# A nanobody against a methionine-rich surface of redox-active disulfide protein 2

A methionine, the first of three in a row along one loop, is the most distinctive residue of this site. Its flexible, greasy side chain belongs to our target, putative redox-active disulfide protein 2 from Oscillospiraceae. All structures and changes in binding described here come from computation, not from experiment.

The target sequence: MALFGFGKKNGEEKPACTCSCGCGCEPSAVPSDLGPITKVRVLGSGCKNCHTLLESTQEAVRTLDLPVQVEYVTDMQEIMASGAMMMPALEINGRIASGGRVLKASQVVKLLEDWGR

The starting nanobody: QVQLQESGGGLVQPGGSLRLSCAASGRVTGILAGSWFRQAPGKEREFVAVAYKSPGRIFYADSVQGRFTVSRDDAKNTVYLQMNSLKPEDTAVYYCAIAQRNYYGEPENYWGQGTQVTVSA

Predicted complex (target, then binder):
Amino acid sequence: MALFGFGKKNGEEKPACTCSCGCGCEPSAVPSDLGPITKVRVLGSGCKNCHTLLESTQEAVRTLDLPVQVEYVTDMQEIMASGAMMMPALEINGRIASGGRVLKASQVVKLLEDWGR
Amino acid sequence: QVQLQESGGGLVQPGGSLRLSCAASGRVTGILAGSWFRQAPGKEREFVAVAYKSPGRIFYADSVQGRFTVSRDDAKNTVYLQMNSLKPEDTAVYYCAIAQRNYYGEPENYWGQGTQVTVSA
């Protein structure tokens, strides 16, 4: 389901209070993470394709004037903890939106525009 | 359409060894990544190991580095996890996960049902 927010059981990945935010933090609830975009991450171990996706994602966020900074995650422990198996991966609001693909900026724009729909 | 069956779990003393197997059946189009995750009671599922189709692309969680070995037999569509020098902290349900191409040629993830590993004195 895991993982992702997909067919579960589930066990996914409902972390027992794993958030590091302030008091009143809700558990990670995958179905509700389809709201406004608050977090965008590119996950990859520093390969050429990973940098290409990062550049595409940064351009897309800028094109849409989203008030988020694209985070580039290269630590394999953190990448795998997100549930990504194929890199490079694009994560939006804690959810893997693409994996194993190098997207052009226009494709990332489409994903971000369709987020939550 | 793709089913993953884990086996090889069980009870073992600290310092012991187990070998987990994950056999993929059904519409198997070629395993791009074969991986293991685990979930201990009351904890989030965590990454253990992954073997990519590309030779030499193998990664481990820091907590198992040097003790666990992931491998794959593509002729049998099977992924393995050799677990040596087991510790009580390794107690968890171990899940196999694979990535393969779907009908559209894009990577998609598939998960097994899990197998229990218990390490206790």

Numbering runs sequentially along each chain, without an antibody scheme. That methionine is the target's Met85, followed by Met86 and Met87. Nearby, a helix presents Met76, Gln77 and Met80, while Gly99, Gly100 and Arg101 form a more polar edge. The binder has an Arg101 too, so I will specify which is meant.

Initially, the binder's Tyr52, Ala97, Ala99, Asn109 and Trp111 surround Met85, and Leu32, Tyr52 and Ala99 meet Met86. Its Phe47, Phe59 and Asp62 face the helix. Each mutant is compared with its parent, the best design at that point.

## The charged edge and the methionine loop

It seems from the prediction that the p.Glu106Asp mutant binds about as strongly as the parent. Glu106, in CDR3, lies against the target's Arg101 and forms a salt bridge that the shorter aspartate loses. The pose shifts and the binder's Val50 reaches target Met80, which may compensate. The parent stays.

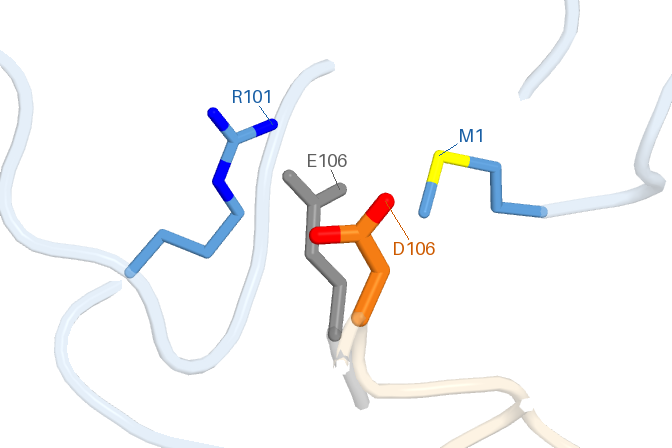
The p.Glu106Asp replacement near target Met1 and Arg101, with the old side chain gray, the new one orange and target residues blue. Only one of the repeated predictions is pictured each time, with dashes for its possible hydrogen bonds; the text follows the consensus of the predictions, so the two can differ.

In this binder, p.Leu32Phe is predicted to reduce binding. Leu32, in CDR1, rests on the target's Met86, but with phenylalanine there the complex cannot be placed reliably. A ring often suits methionine, so I suspect this one lacks room.

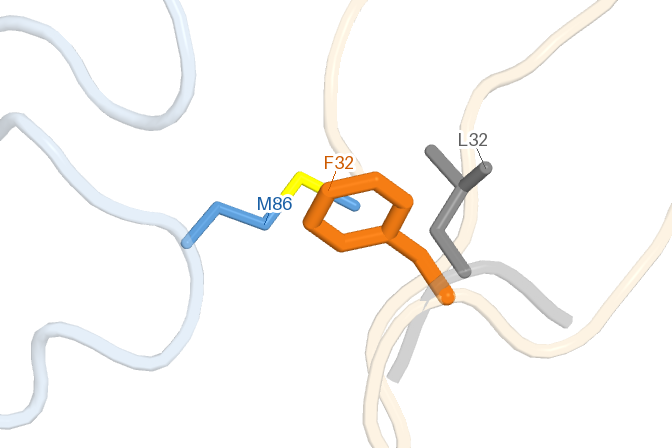
The p.Leu32Phe replacement beside target Met86.

The modelled interaction of p.Ala33Leu/p.Tyr52Phe/p.Ala97Ser loses strength against the parent, and no dependable pose emerges. In the parent, Ala33 grazes the target's Met85 and Met86, Tyr52 covers both while hydrogen-bonding to the Met85 backbone, and Ala97 sits against Met85. The mutant adds bulk, deletes the tyrosine hydroxyl and puts a polar group by a greasy one. Any of these could be responsible.

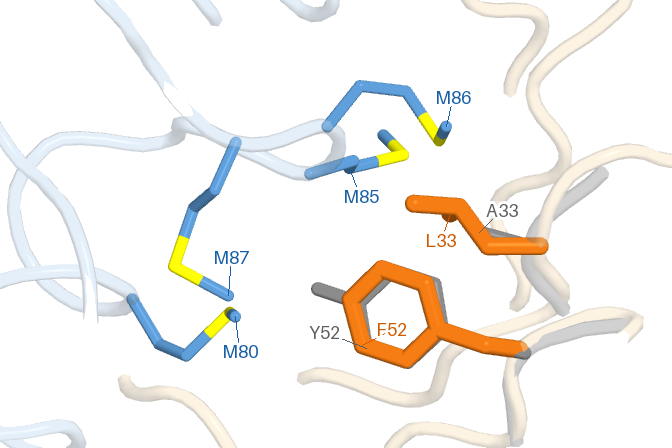
The p.Tyr52Phe and p.Ala33Leu replacements with target Met80, Met85, Met86 and Met87.

The p.Leu32Ile mutant is expected to bind less strongly than the parent, and its placement is uncertain. Isoleucine matches leucine in size but branches closer to the backbone, so hydrophobicity alone appears insufficient next to target Met86.

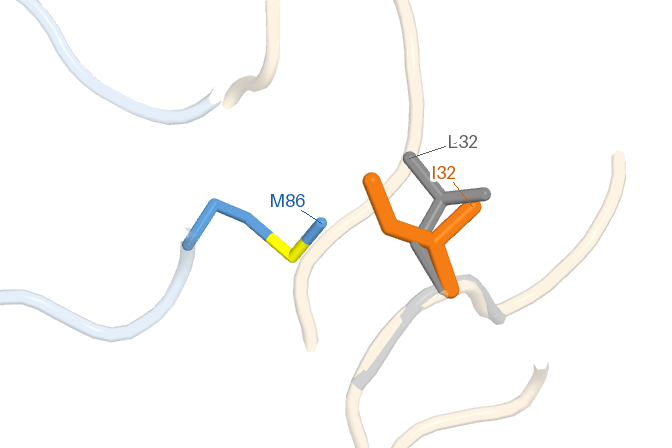
The p.Leu32Ile replacement beside target Met86.

In the model, p.Ile98Val leaves binding essentially unaltered. Either side chain at this CDR3 position only brushes the target's Met85, so trimming it plausibly costs little. The pose moves, again bringing binder Val50 onto target Met80, but the replacement is not kept.

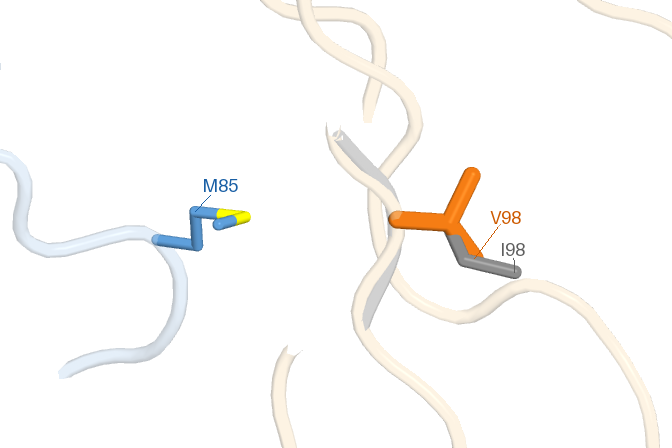
The p.Ile98Val replacement near target Met85.

The computed interaction of p.Glu106Asp/p.Asn109Ser is weaker than the parent's, with no settled pose. Both replacements shorten CDR3 side chains, one paired with the target's Arg101 and the other lying on Met85. Since the aspartate alone was tolerated, suspicion falls on the serine.

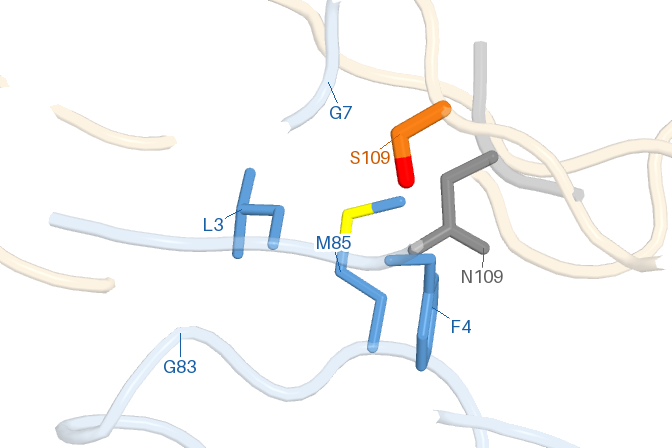
The p.Asn109Ser replacement with target Gly83, Met85 and the N-terminal Leu3, Phe4 and Gly7.

On its own, p.Asn109Ser also seems to bind less strongly in the prediction, again without a reliable pose. This replacement is therefore enough to do harm. Serine may be too short to cover target Met85 as asparagine does.

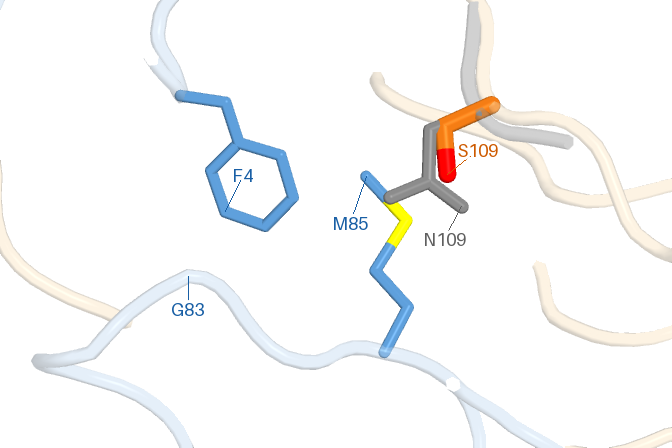
The p.Asn109Ser replacement with target Phe4, Gly83 and Met85.

The p.Leu32Ser/p.Pro55Gly pair is predicted to boost binding and becomes the parent. Ser32 still touches the target's Met86, while position 55, in CDR2, makes no lasting contact before or after. The binder resettles, with Phe47 now against target Gln77, Val50 against Met80 and Tyr52 against Met87. A smaller residue at 32 or a more flexible CDR2 could allow that seating, and the two cannot be separated here.

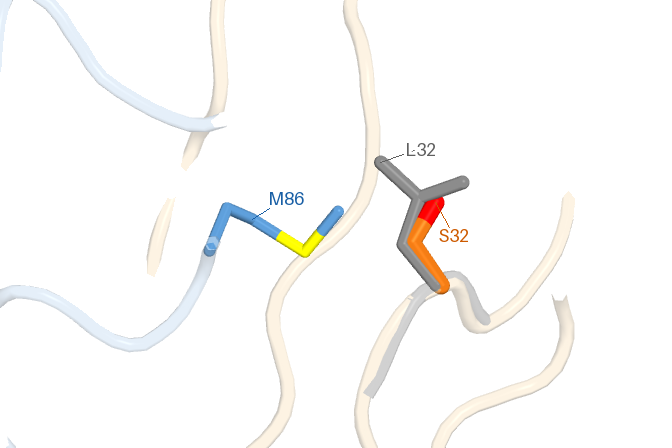
The p.Leu32Ser replacement beside target Met86.

## CDR3 and the floor beside Met85

The modelled interaction of p.Arg101Lys/p.Pro107Tyr keeps roughly the parent's strength. The binder's Arg101 hydrogen-bonds to the backbone of target Gly100, whereas lysine finds no stable partner. Pro107 lies over target Met86 and Gly99, and in the shifted pose tyrosine covers Met86 and Gly100. The ring may offset the lost bond, but neither replacement is retained.

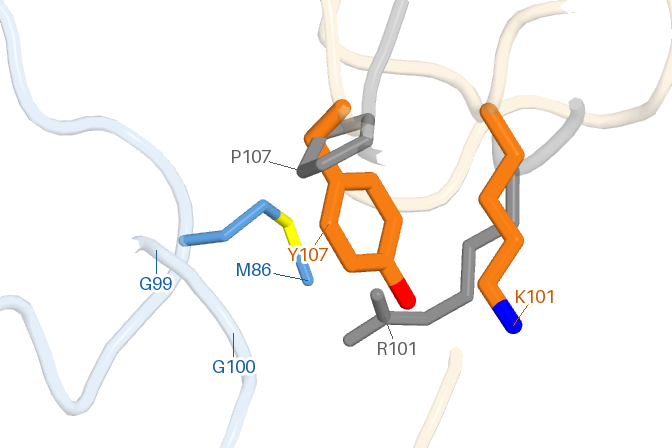
The p.Pro107Tyr and p.Arg101Lys replacements with target Met86, Gly99 and Gly100.

The p.Ser35Gly mutant is expected to bind far less strongly than the parent, and it has no convincing pose. Ser35, at the end of CDR1, only skims the target's Met80 and Met85, so contacts do not explain a loss this large. Glycine may loosen the binder's own structure beneath them.

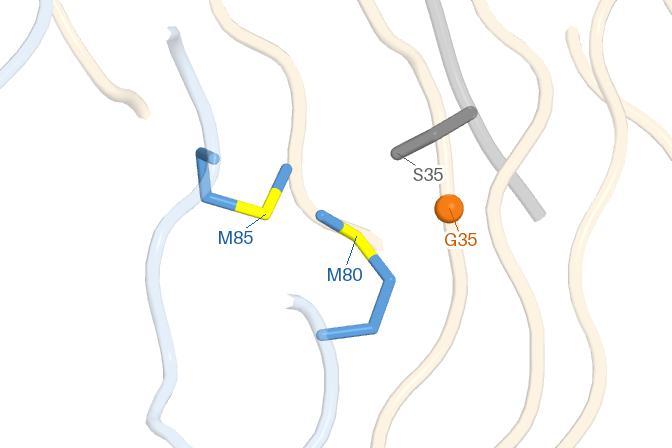
The p.Ser35Gly replacement near target Met80 and Met85.

In this binder, p.Glu106Asp/p.Pro107Val sharply reduces predicted binding and leaves the docking unresolved. In the current parent, Glu106 touches the target's Lys14, and Pro107 rests on Met86 and Gly99. Valine may serve that surface less well than a proline or tyrosine ring, although the aspartate could share the blame.

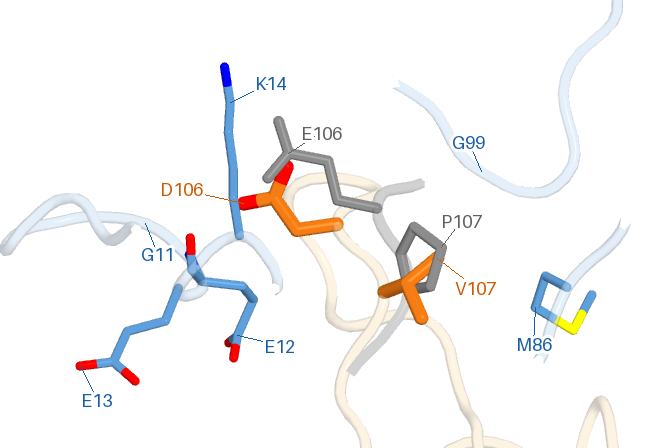
The p.Pro107Val and p.Glu106Asp replacements with target Lys14, Met86 and Gly99.

The computed interaction of p.Gly105Asp gains strength, and this mutant becomes the parent. Gly105 has no persistent target contact, whereas Asp105 makes both a salt bridge and a backbone hydrogen bond with the target's Arg101. A carboxylate is a natural partner for that positive charge. As the pose adjusts, binder Phe37 also reaches target Met85, and the binder's Arg101 bonds to the target's Gly99 backbone.

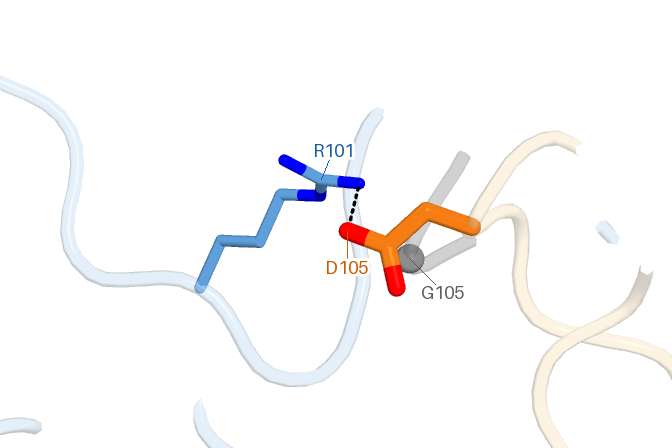
The p.Gly105Asp replacement beside target Arg101.

The p.Asn109Trp mutant seems, by prediction, to bind far less strongly than the parent, with no trustworthy pose. Here Asn109 both lies on target Met85 and hydrogen-bonds to the Gly83 backbone. With the smaller serine also disfavored, I infer that this spot needs asparagine's particular reach and polarity.

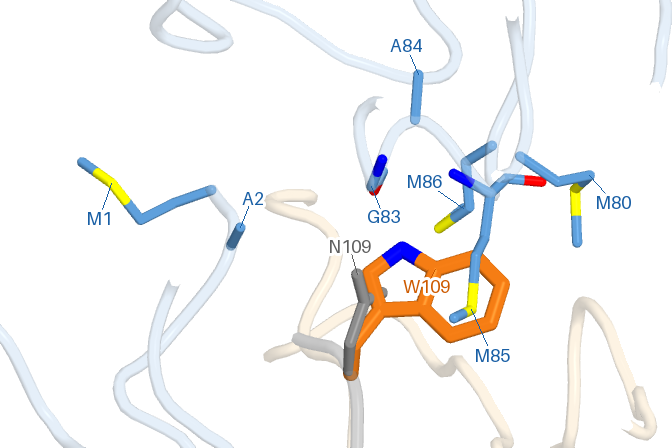
The p.Asn109Trp replacement with target Met80, Gly83, Ala84, Met85 and Met86.

## The helix face and the target's Arg101

Together, p.Val50Ile/p.Arg57Glu/p.Glu106Asp are predicted to boost binding, and all are carried forward. In CDR2, Ile50 keeps valine's contact with target Met80 using a larger hydrophobic group, while Glu57 gives up arginine's faint touch on Ser45. Asp106 forms a salt bridge with the target's Arg101, where this parent's glutamate had no regular partner.

In the shifted pose, binder Tyr52 gains contact with target Met86 and Phe59 with Met87, while binder Phe37 leaves Met85 and binder Arg101 leaves Met86. Fuller packing and better charge pairing are both plausible, but no single replacement can be credited.

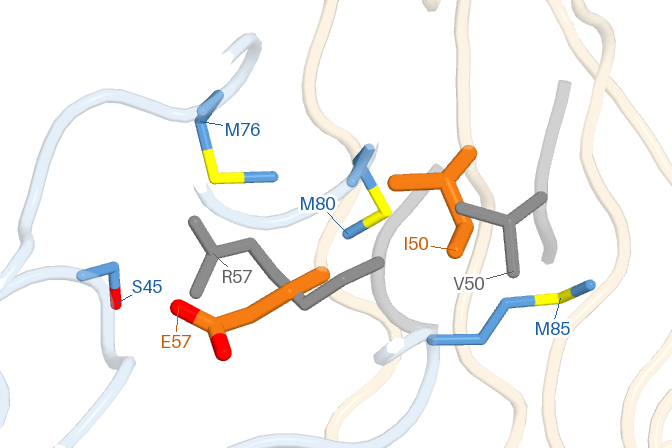
The p.Val50Ile and p.Arg57Glu replacements with target Ser45, Met76, Met80 and Met85.

The modelled interaction of p.Tyr52Ala/p.Tyr104Leu/p.Asp106Trp loses strength against the parent. Ala52 gives up tyrosine's coverage of the target's methionine loop and its bond to the Met85 backbone. Leu104 loses a backbone hydrogen bond with target Arg101, and Trp106 trades the salt bridge for contact with target Ala97.

Binder Pro107 also lifts off Met86 and Gly99. New contacts from binder Ala33 and Ile50 to Met85, and from binder Arg101 to Met86, apparently cannot cover these combined losses.

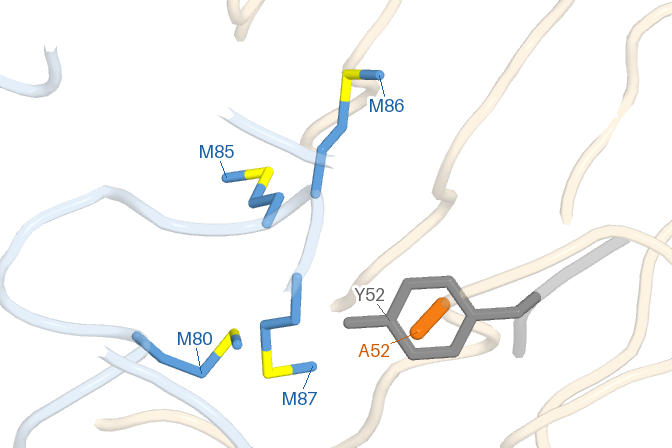
The p.Tyr52Ala replacement with target Met80, Met85, Met86 and Met87.

The p.Asp106Asn mutant is expected to bind about as strongly as the parent, which stays. The neutral amide loses the salt bridge and hardly reaches the target's Arg101, while binder Ile50 gains and Trp111 loses contact with Met85. Perhaps the neighboring Asp105 supplies enough negative charge.

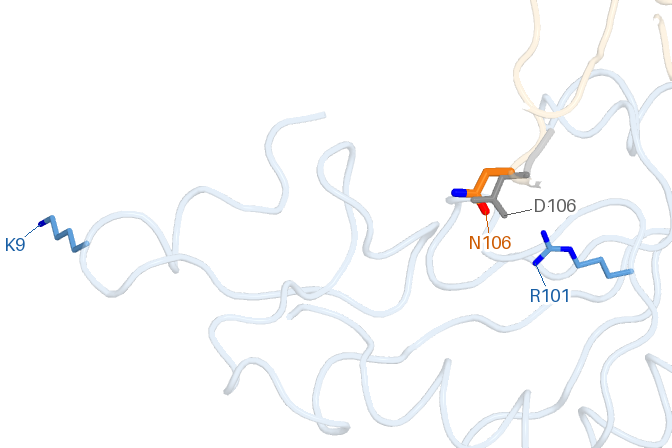
The p.Asp106Asn replacement with target Lys9 and Arg101.

In this binder, p.Asp105Gly makes little predicted difference and is not adopted. Glycine loses the salt bridge to the target's Arg101 but keeps the backbone hydrogen bond. Asp105 helped earlier, when position 106 was not engaging that arginine, so the adjacent aspartates may now be partly redundant.

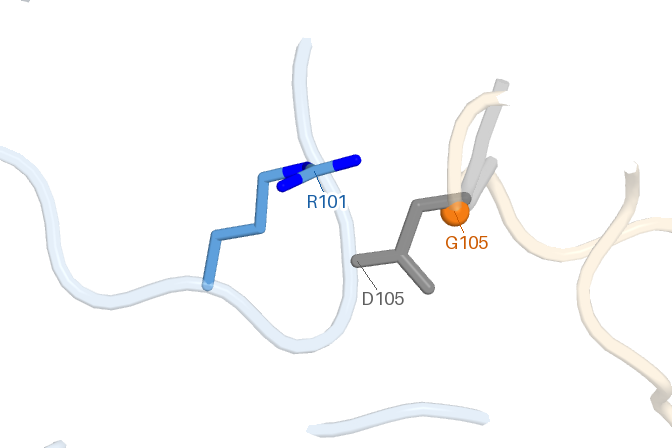
The p.Asp105Gly replacement beside target Arg101.

The computed interaction of p.Ser35Phe/p.Asp105Thr is far weaker than the parent's. Phe35 presses on target Met85, which serine only grazed, and Thr105 loses both the salt bridge and the backbone bond to target Arg101. The pose shifts: binder Phe37 gains Met85 and Asp106 bonds to the Gly99 backbone, but Phe47 loses its backbone bond with Gln77, Tyr52 its packing on Met85 and Phe59 its contact with Met87.

Because losing the charge at 105 was tolerated, I suspect the new ring wedges the surfaces out of register, though threonine may contribute.

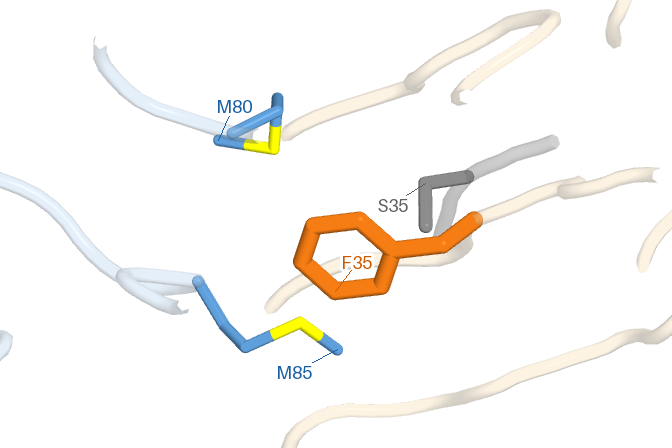
The p.Ser35Phe replacement with target Met80 and Met85.

The p.Tyr52Arg/p.Ile98Met/p.Arg101Trp mutant is predicted to bind far less strongly than the parent and yields no credible pose. Position 52 puts a charge where tyrosine covered the methionine loop, and position 98 had only a marginal contact with Met85. Replacing the binder's Arg101 removes a like charge near the target's Arg101, but also the side chain that bonds to Gly100. The charge among methionines is my main suspect, though it is not tested alone.

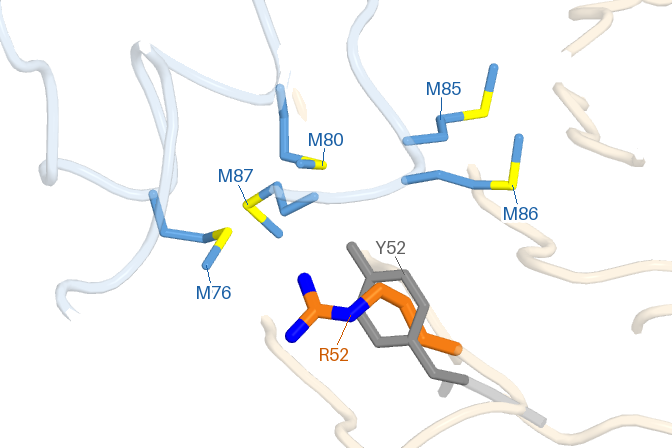
The p.Tyr52Arg replacement with target Met76, Met80, Met85, Met86 and Met87.

## The whole interface

The best design is p.Leu32Ser/p.Val50Ile/p.Pro55Gly/p.Arg57Glu/p.Gly105Asp/p.Glu106Asp. Its interface is modelled with confidence, and its predicted binding is far stronger than that of the starting nanobody.

Its sequence: QVQLQESGGGLVQPGGSLRLSCAASGRVTGISAGSWFRQAPGKEREFVAIAYKSGGEIFYADSVQGRFTVSRDDAKNTVYLQMNSLKPEDTAVYYCAIAQRNYYDDPENYWGQGTQVTVSA

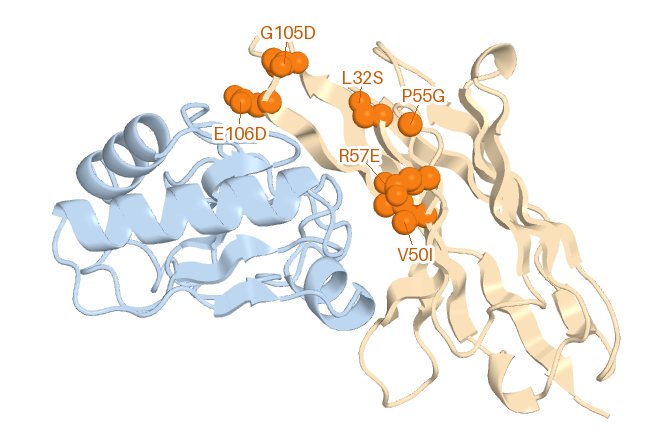
The final complex, with the target pale blue, the binder pale orange and side chains that differ from the start as orange spheres.

The predictions favor a closely fitted hydrophobic surface over the target's methionines. On the binder, Phe37, Phe47 and Ile50 cover Met80, Phe47 also meets Met76 and Gln77, and Phe59 spans Met76 and Met87. Tyr52 lies across the methionine loop and bonds to its backbone, and every mutant that replaced it fared worse, though always alongside other replacements.

Around Met85 and Met86, the favored binder keeps small residues at 32, 97 and 99, serine at 35, a ring at 107, and Trp111. Asn109 adds packing and a hydrogen bond to the target's Gly83 backbone. At the polar edge, the models favor backbone bonds from positions 104 and 105 to the target's Arg101 and a nearby aspartate, with either 105 or 106 apparently able to give up its charge singly.

The predictions argue against phenylalanine or isoleucine at 32, glycine at 35, and shrinking or greatly enlarging Asn109. Less certainly, they warn against bulk at 35, valine at 107 and a charge at 52.